Q: The target is a chitin-binding type-3 domain-containing protein from Actinomycetaceae.

Target sequence: MRVPTTSELRELSFFEVSRLRDEISEEFNRQQIIEYLPTNVEALQAEYQKAAGVPPAGSNWQAPTGLKTAYAVGQVVTHNGVRWKSLCSFNTAEPGTNPALWGKEDEGEAEEAANE

Starting minibinder: MSSSSSPSDSQEEFFSAFRELIELLFEAEDDDGDTTEDAEEALERFERLAEALGIDEHFSTIGAILQSYIKSILS

Modelled complex:
């Protein structure tokens, strides 16, 4: 049963309704954690970067020595002539080794819509 | 509410575990081992919470980064 109707709900016993309410509440809380996870991790990293400083956007990628020098989500670096944007918080990966962690900004996408 | 274990309480517990993990990893970077065992324990606690909530499949990218980073610090 995907989503019960009101008629189906009214056939449930008190115990069954109580369990259903508890299960829905647990799933709602779980989905909220997933929804807020990126924001809370970003905020934590921003807290630490405030103390450590942030490299200029588009500066050369430098291999992090630890979490304190890891890249934040949305930070842009240049590596091997390509601009990369971090796709995760606390990013210690080298651009180009894992497309889930760094995405190209496509420096060559300055193609005019009229070209081709 | 008793049925929900208040969403803010459960969220606070989960992100408190994550924050503790990151702080212990920071200390392990500075102290080279005095907090390494604590960081390993914090990772296990965080992983248990994530698995209990069934979010480890949604957390794989962050989890993979953290596991790789922890290995690099602790090895």
């Amino acid at each position: 049963m995907r989503v019960p109707t009101t008629s189906e709900l009214r056939e449930l016993s008190f115990f069954e309704v109580s369990r259903l309410r508890d299960e829905i509440s647990e799933e709602f809380n779980r989905q909220q954690i997933i929804e807020y996870l990126p924001t809370n991790v970003e905020a934590l990293q921003a807290e630490y970067q405030k103390a450590a400083g942030v490299p200029p956007a588009g500066s050369n990628w430098q291999a992090p020595t630890g979490l304190k020098t890891a890249y934040a989500v949305g930070q842009v670096v240049t590596h091997n002539g390509v601009r990369w944007k971090s796709l995760c918080s606390f990013n210690t990966a080298e651009p180009g080794t894992n497309p889930a962690l760094w995405g190209k900004e496509d420096e060559g996408e300055a193609e005019e819509a009229a070209n081709e | 509410m008793s049925s929900s274990s208040s969403p803010s309480d459960s969220q606070e517990e989960f992100f408190s575990a994550f924050r503790e993990l990151i702080e212990l990893l920071f200390e392990a970077e500075d102290d080279d081992g005095d907090t390494t065992e604590d960081a390993e324990e914090a990772l296990e606690r965080f992983e248990r919470l994530a698995e209990a909530l069934g979010i480890d499949e949604h957390f794989s990218t962050i989890g993979a980064i953290l596991q790789s980073y922890i290995k690099s610090i602790l090895s």

A: All structures and binding effects here are model predictions, not experimental findings.

Q: The first step is Ile22→Ala + Glu23→Lys in the binder's first helix, where neither residue has reliable contacts because the starting design cannot be placed confidently. Would this variant lose grip on the target?

A: No, its predicted grip stays about the same, so the parent sequence is unchanged. Ala22 lies against target Leu44 and Tyr48, and both new residues make backbone hydrogen bonds to Tyr48, without any evident benefit.

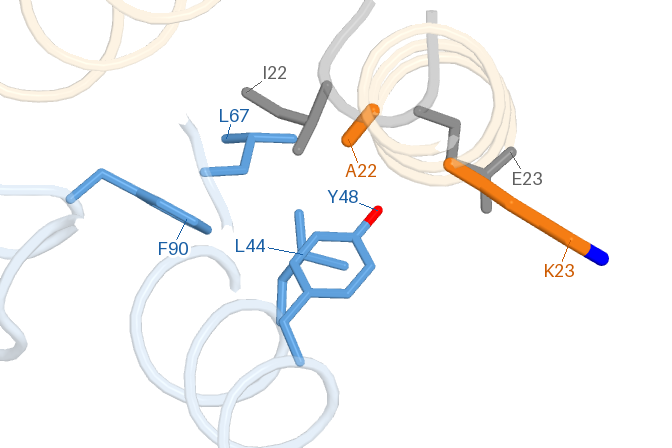
Ile22→Ala + Glu23→Lys near target Leu44, Tyr48, Leu67 and Phe90, with old side chains gray, new ones orange and target residues blue. Here and below, any dashes link polar atoms that lie close in one sampled model; only those that persist from model to model count as bonds in the text.

Q: Would Glu29→Gln + Tyr69→Gln, in the first and third helices and again with no known contacts, make a stronger or weaker candidate?

A: Neither; it is predicted to be about equivalent, and the parent stays. The variant's placement is also uncertain, so neither glutamine can be assigned a partner.

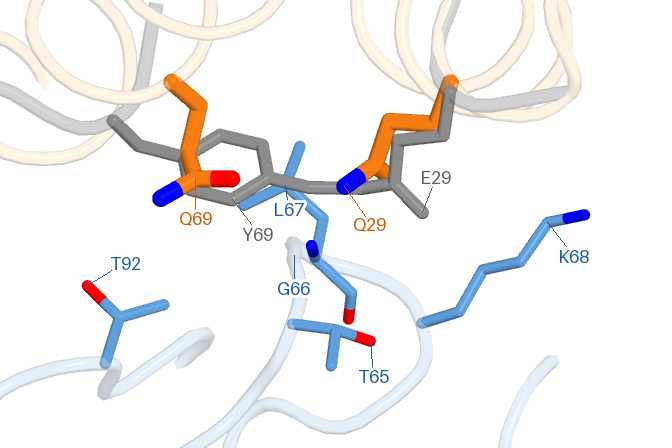
Glu29→Gln + Tyr69→Gln near target Gly66, Leu67, Lys68 and Thr92.

Q: Any binding penalty from Glu29→Lys + Ile62→Ala, the latter in the third helix and likewise without established contacts?

A: Yes, a predicted penalty, so both are dropped. One reverses a charge and the other shrinks a hydrophobic side chain, but without a dependable pose the cause is unclear.

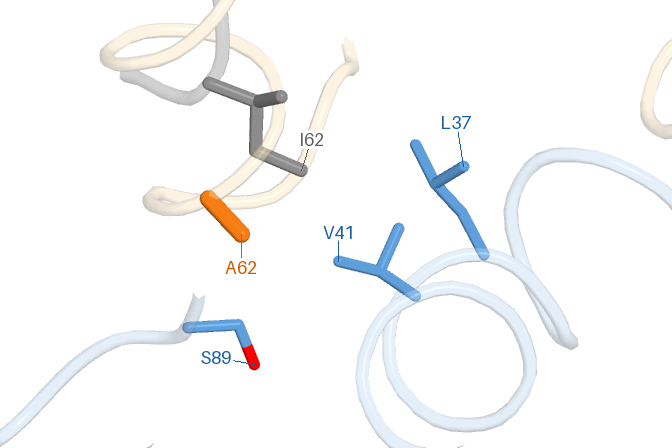
Ile62→Ala near target Leu37, Val41 and Ser89.

Q: Phe18→Lys + Glu23→Ala + Phe26→Leu + Phe59→Ile changes three first-helix residues and one in the third, none with known partners. Should it bind worse than the parent?

A: Yes, it is expected to, and it is set aside. No clear binding arrangement emerges. Removing three aromatic rings might weaken the binder's core or its binding surface.

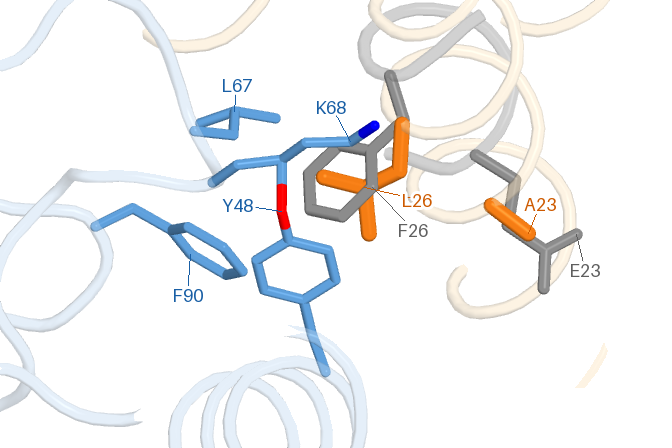
Phe26→Leu and Glu23→Ala near target Tyr48, Leu67, Lys68 and Phe90.

Q: Glu29's contacts are still unknown. Would Glu29→Met alone loosen the binder's hold?

A: Yes, the modelled hold loosens, and Glu29 stays. Methionine is nonpolar where glutamate is charged, but the complex is too uncertain to explain the loss.

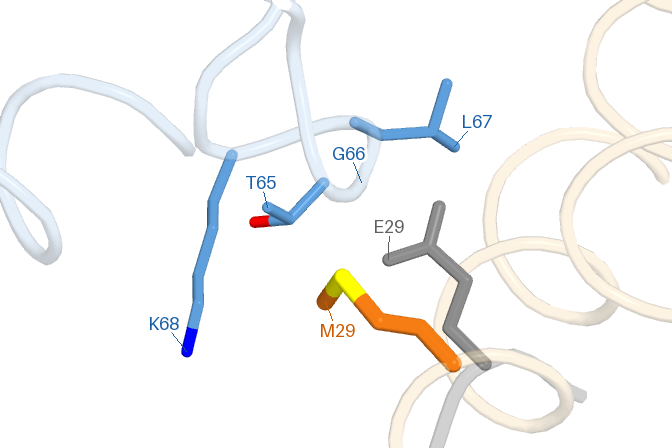
Glu29→Met near target Thr65, Gly66, Leu67 and Lys68.

Q: Is Leu53→Phe + Tyr69→Gln, at positions in the second and third helices with no established partners, a stronger or weaker candidate?

A: Stronger, the predictions suggest, and it becomes the parent sequence. The binder now has a defined pose, with Phe53 against Ile33 on a target helix and Gln69 against Leu67 in a target loop. The larger ring may cover hydrophobic surface better. Gln69 brought no gain alongside Gln29, but neither mutation is tested alone.

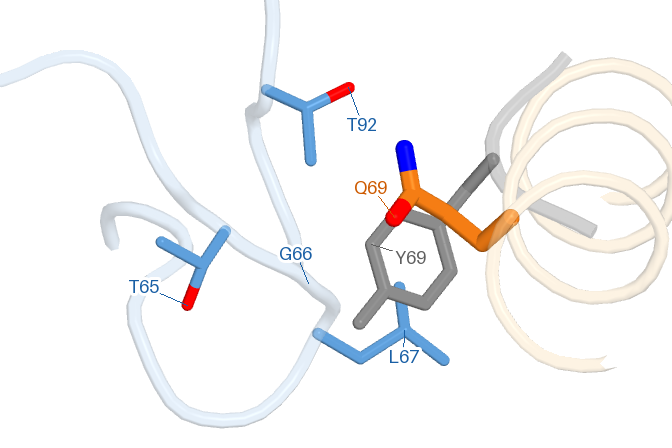
Tyr69→Gln near target Gly66, Leu67 and Thr92.

Q: Binder Pro7, in a loop, touches target Phe28, while Arg19 in the first helix rests on target Leu44 and forms a salt bridge with Glu47. Does Pro7→Ile + Arg19→Leu carry a penalty?

A: Yes, in the prediction, and the pair is discarded. The pose becomes uncertain again. Leucine cannot replace arginine's charge pairing, a plausible cause, though losing the rigid proline may also matter.

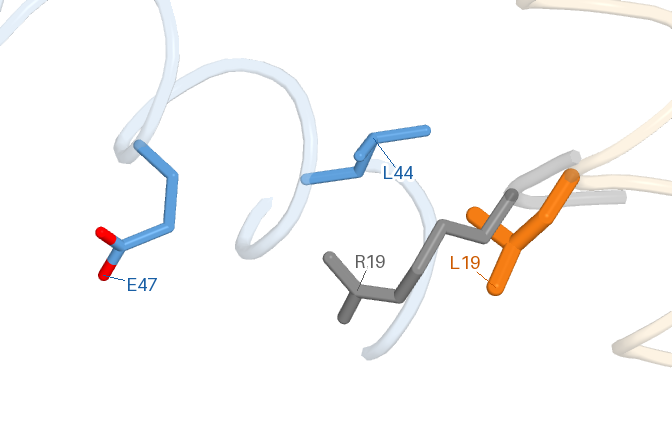
Arg19→Leu near target Leu44 and Glu47.

Q: His58, in the binder's third helix, contacts target Ile34. Should His58→Glu bind worse than the parent?

A: No, it is predicted to bind better and is carried forward. Glu58 touches the same Ile34, so the contacts don't explain the gain. Its negative charge might suit the nearby target Arg30, although no salt bridge appears.

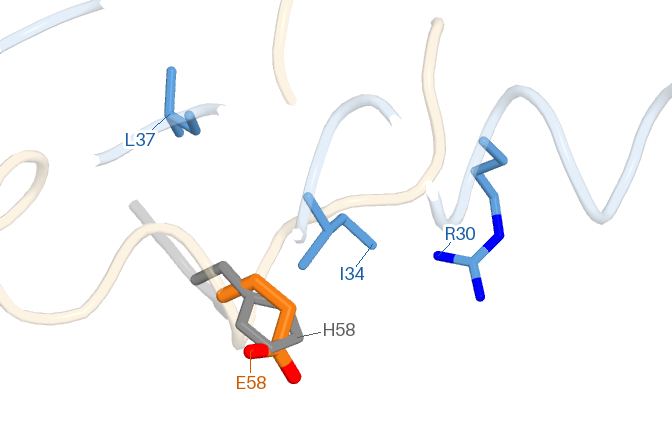
His58→Glu near target Arg30, Ile34 and Leu37.

Q: Binder Glu29 now sits against target Gly66 and Leu67, hydrogen bonding to the backbone of Leu67 and Lys68. Would Glu29→Pro lose grip?

A: Yes, the predicted grip loosens greatly, so Glu29 remains. The variant has no reliable placement. Proline cannot reach out to make those bonds and, lacking a backbone NH, probably also distorts the first helix.

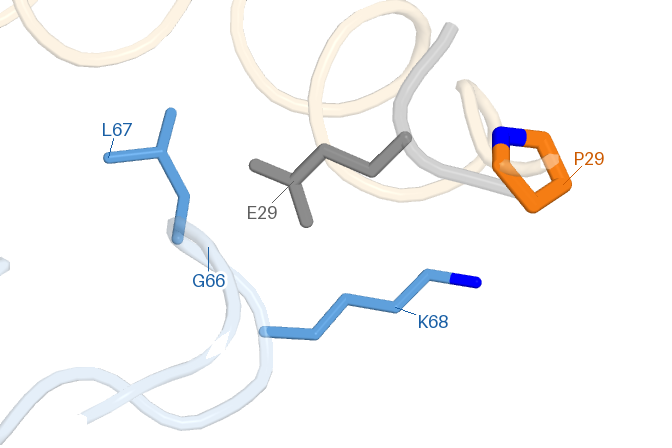
Glu29→Pro laid onto the earlier design's pose, near target Gly66, Leu67 and Lys68.

Q: In the first helix, Phe18 packs against target Val41 and Leu44, while Glu27 has no consistent partner. Does Phe18→Thr + Glu27→Ala make a stronger or weaker candidate?

A: Weaker, by the prediction, and it is not kept. Thr18 only grazes target Leu37, Val41 and Leu44, and Ala27 stays out of contact. Binder Ile55, Ile62 and Ile65 pick up target Ile33, Leu37 and Cys88 respectively, but that apparently fails to compensate. Threonine is probably too small and polar for this hydrophobic patch.

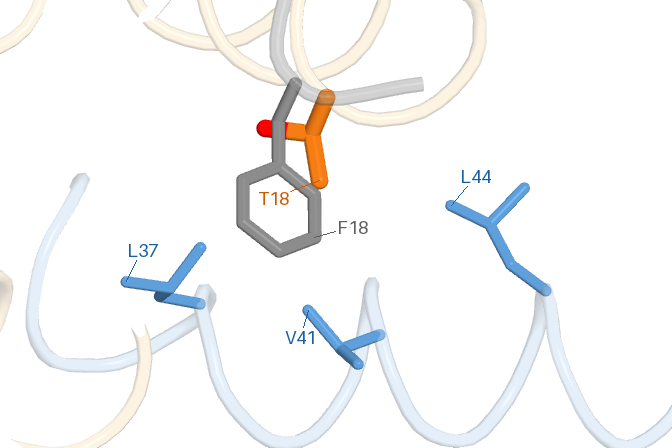
Phe18→Thr near target Leu37, Val41 and Leu44.

Q: Any penalty from Phe18→Tyr + Ile65→Val? Phe18 covers target Val41 and Leu44, and Ile65, in the third helix, brushes target Leu67, Cys88, Ser89, Phe90 and Thr92.

A: Yes, there is a computed penalty, and the parent stands. Tyr18 keeps both partners, Val65 meets target Leu101, and binder Gln69 reaches target Thr92. The contacts give no clear explanation; the added hydroxyl may sit poorly among hydrocarbons, or valine may favor the helix less.

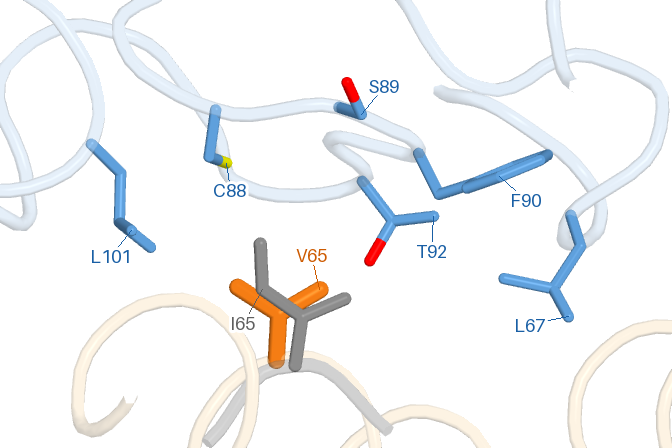
Ile65→Val near target Leu67, Cys88, Phe90 and Leu101.

Q: With Glu29 bonded to the backbone of target Leu67 and Lys68 in the current parent, should Glu29→Met bind worse?

A: Yes, predicted binding is worse here too, and it is dropped. Met29 still packs against target Gly66 and Leu67 but makes neither hydrogen bond. Binder Phe26 also loses target Phe90, while Gln69 gains packing and a hydrogen bond with target Thr92. The loop's backbone seems to need a polar partner at position 29.

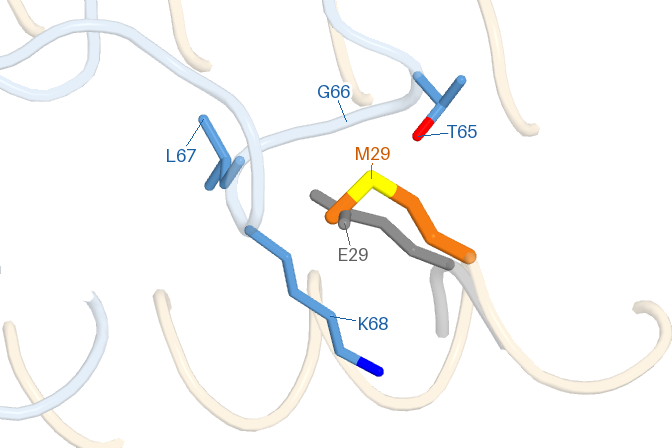
Glu29→Met near target Gly66, Leu67 and Lys68.

Q: Would Phe26→Tyr + Glu29→Tyr + Ile62→Tyr + Gln69→Leu lose its hold? Phe26 contacts target Tyr48, Leu67, Lys68 and Phe90, Ile62 touches Phe90, and Glu29 and Gln69 both meet Gly66 and Leu67, with Glu29 bonding to the loop's backbone.

A: Yes, the modelled hold is far looser, and all four are rejected. The pose is no longer trustworthy. Three tyrosines may crowd the target's loops, but no single mutation can be blamed.

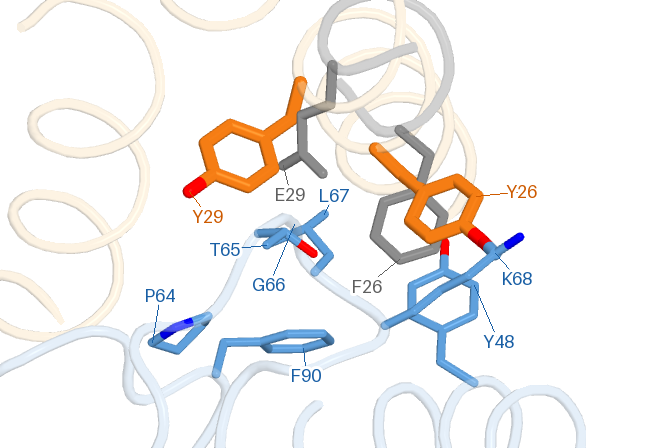
Glu29→Tyr and Phe26→Tyr near target Tyr48, Gly66, Leu67, Lys68 and Phe90.

Q: In the first helix, Gln11 touches target Ile33, and Phe15 touches Asn40 and Leu44; Phe26 and Ile62 keep the partners just described. Is Gln11→Arg + Phe15→Lys + Phe26→Asn + Ile62→Val stronger or weaker?

A: Much weaker, the model suggests, so the parent is retained. The binder cannot be placed with confidence. Replacing two phenylalanines with charged or polar residues probably strips away hydrophobic packing, though the other mutations may contribute.

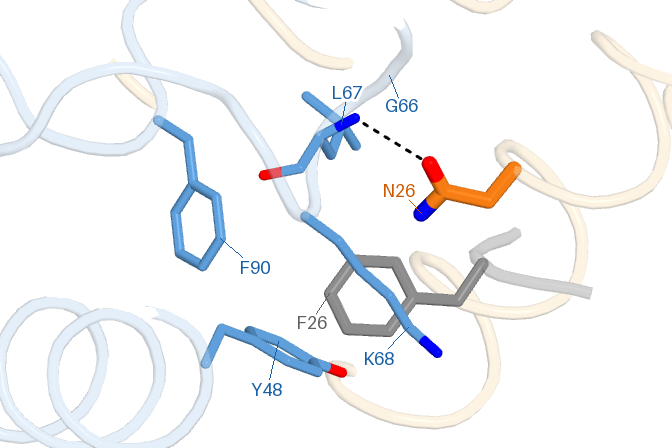
Phe26→Asn near target Tyr48, Leu67, Lys68 and Phe90.

Q: Neither Asp9, in a binder loop, nor Asp56, in the third helix, makes a lasting target contact. Any penalty from Asp9→Phe + Asp56→Glu?

A: None; it's a predicted bonus, and this becomes the parent. Neither new residue engages the target consistently. Elsewhere, binder Phe15 gains target Tyr36, Phe26 loses target Phe90, and Glu29 loses its bond to target Lys68. The benefit may be indirect, perhaps because glutamate suits a helix better than aspartate, but the contacts don't settle it.

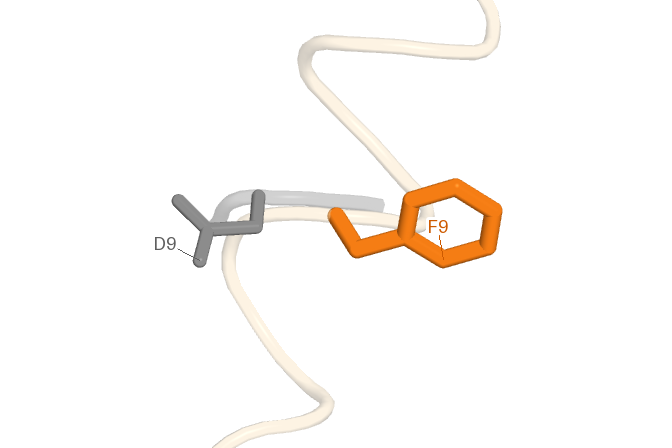
Asp9→Phe, with no target residue close enough to be drawn.

Q: Gln11 now touches target Ile33 and Tyr36, and Glu13 has no steady partner. Phe26 contacts target Tyr48, Leu67 and Lys68, while Glu29 meets Gly66 and Leu67 and bonds to Leu67's backbone. Should Gln11→Ala + Glu13→Asp + Phe26→Ile + Glu29→Gln bind worse than the parent?

A: No, it is expected to bind better, and all four are kept. Ala11 touches target Gln32, Asp13 remains unengaged, and Ile26 keeps the phenylalanine's partners. Gln29 retains Gly66 and the backbone bond to Leu67, suggesting that this bond needs polarity but no charge.

Binder Ile22 gains target Leu67, Thr61 gains Cys88, and Gln69 hydrogen bonds to Thr92, while binder Glu23 loses a bond to target Tyr48. The smaller Ile26 may let the helices settle closer, but the credit belongs to the set.

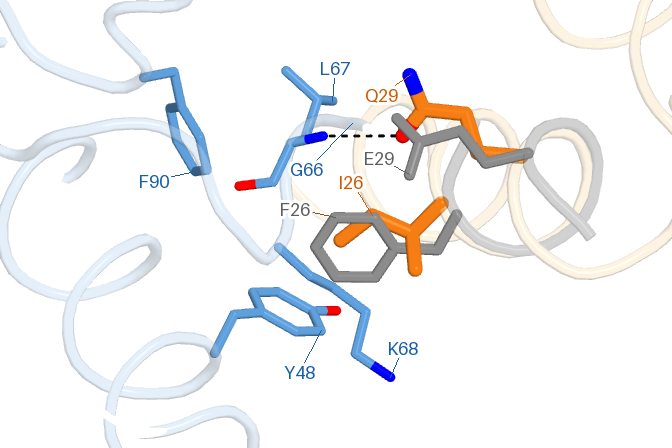
Phe26→Ile and Glu29→Gln near target Tyr48, Gly66, Leu67, Lys68 and Phe90.

Q: Which design comes out best overall?

A: That last variant, which has a confidently modelled interface and is predicted to bind far better than the start. It carries Asp9→Phe + Gln11→Ala + Glu13→Asp + Phe26→Ile + Glu29→Gln + Leu53→Phe + Asp56→Glu + His58→Glu + Tyr69→Gln.

Final sequence: MSSSSSPSFSAEDFFSAFRELIELLIEAQDDDGDTTEDAEEALERFERLAEAFGIEEEFSTIGAILQSQIKSILS

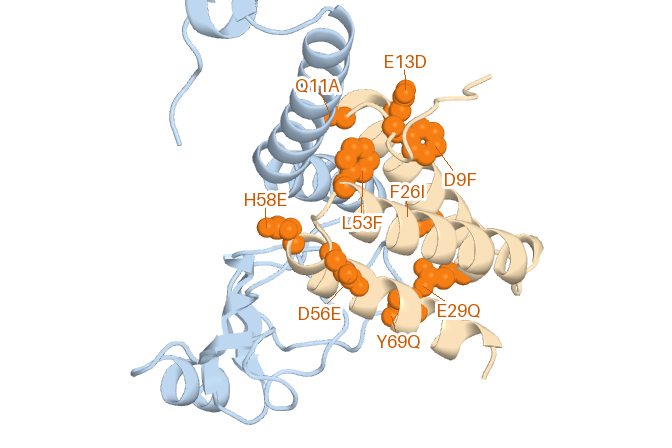
The whole final complex, with the target pale blue, the binder pale orange and side chains that differ from the start as orange spheres.

Q: What does this target want from a binder?

A: The predictions favor a broad hydrophobic face. Binder Phe14, Phe15, Phe18, Phe53 and Ile55 together cover the target's helical stretch of Ile33, Ile34, Tyr36, Leu37, Val41 and Leu44. Aliphatic Ile22, Leu25, Ile26, Ile62, Ile65 and Leu66 gather around target Tyr48, Leu67 and Phe90.

They also favor well-placed polar groups: binder Arg19 paired with target Glu47, Asp30 with target Lys68, Gln69 with target Thr92, and glutamine or glutamate at binder position 29 for the Leu67 backbone. Glutamate is preferred to histidine at binder position 58.

The clearest things to avoid are proline and methionine at position 29. Variants that put polar groups at binder positions 15, 18 or 26, replace Ile62 or remove Arg19 also have weaker predicted binding, though those lessons are less certain because each mutation comes with others.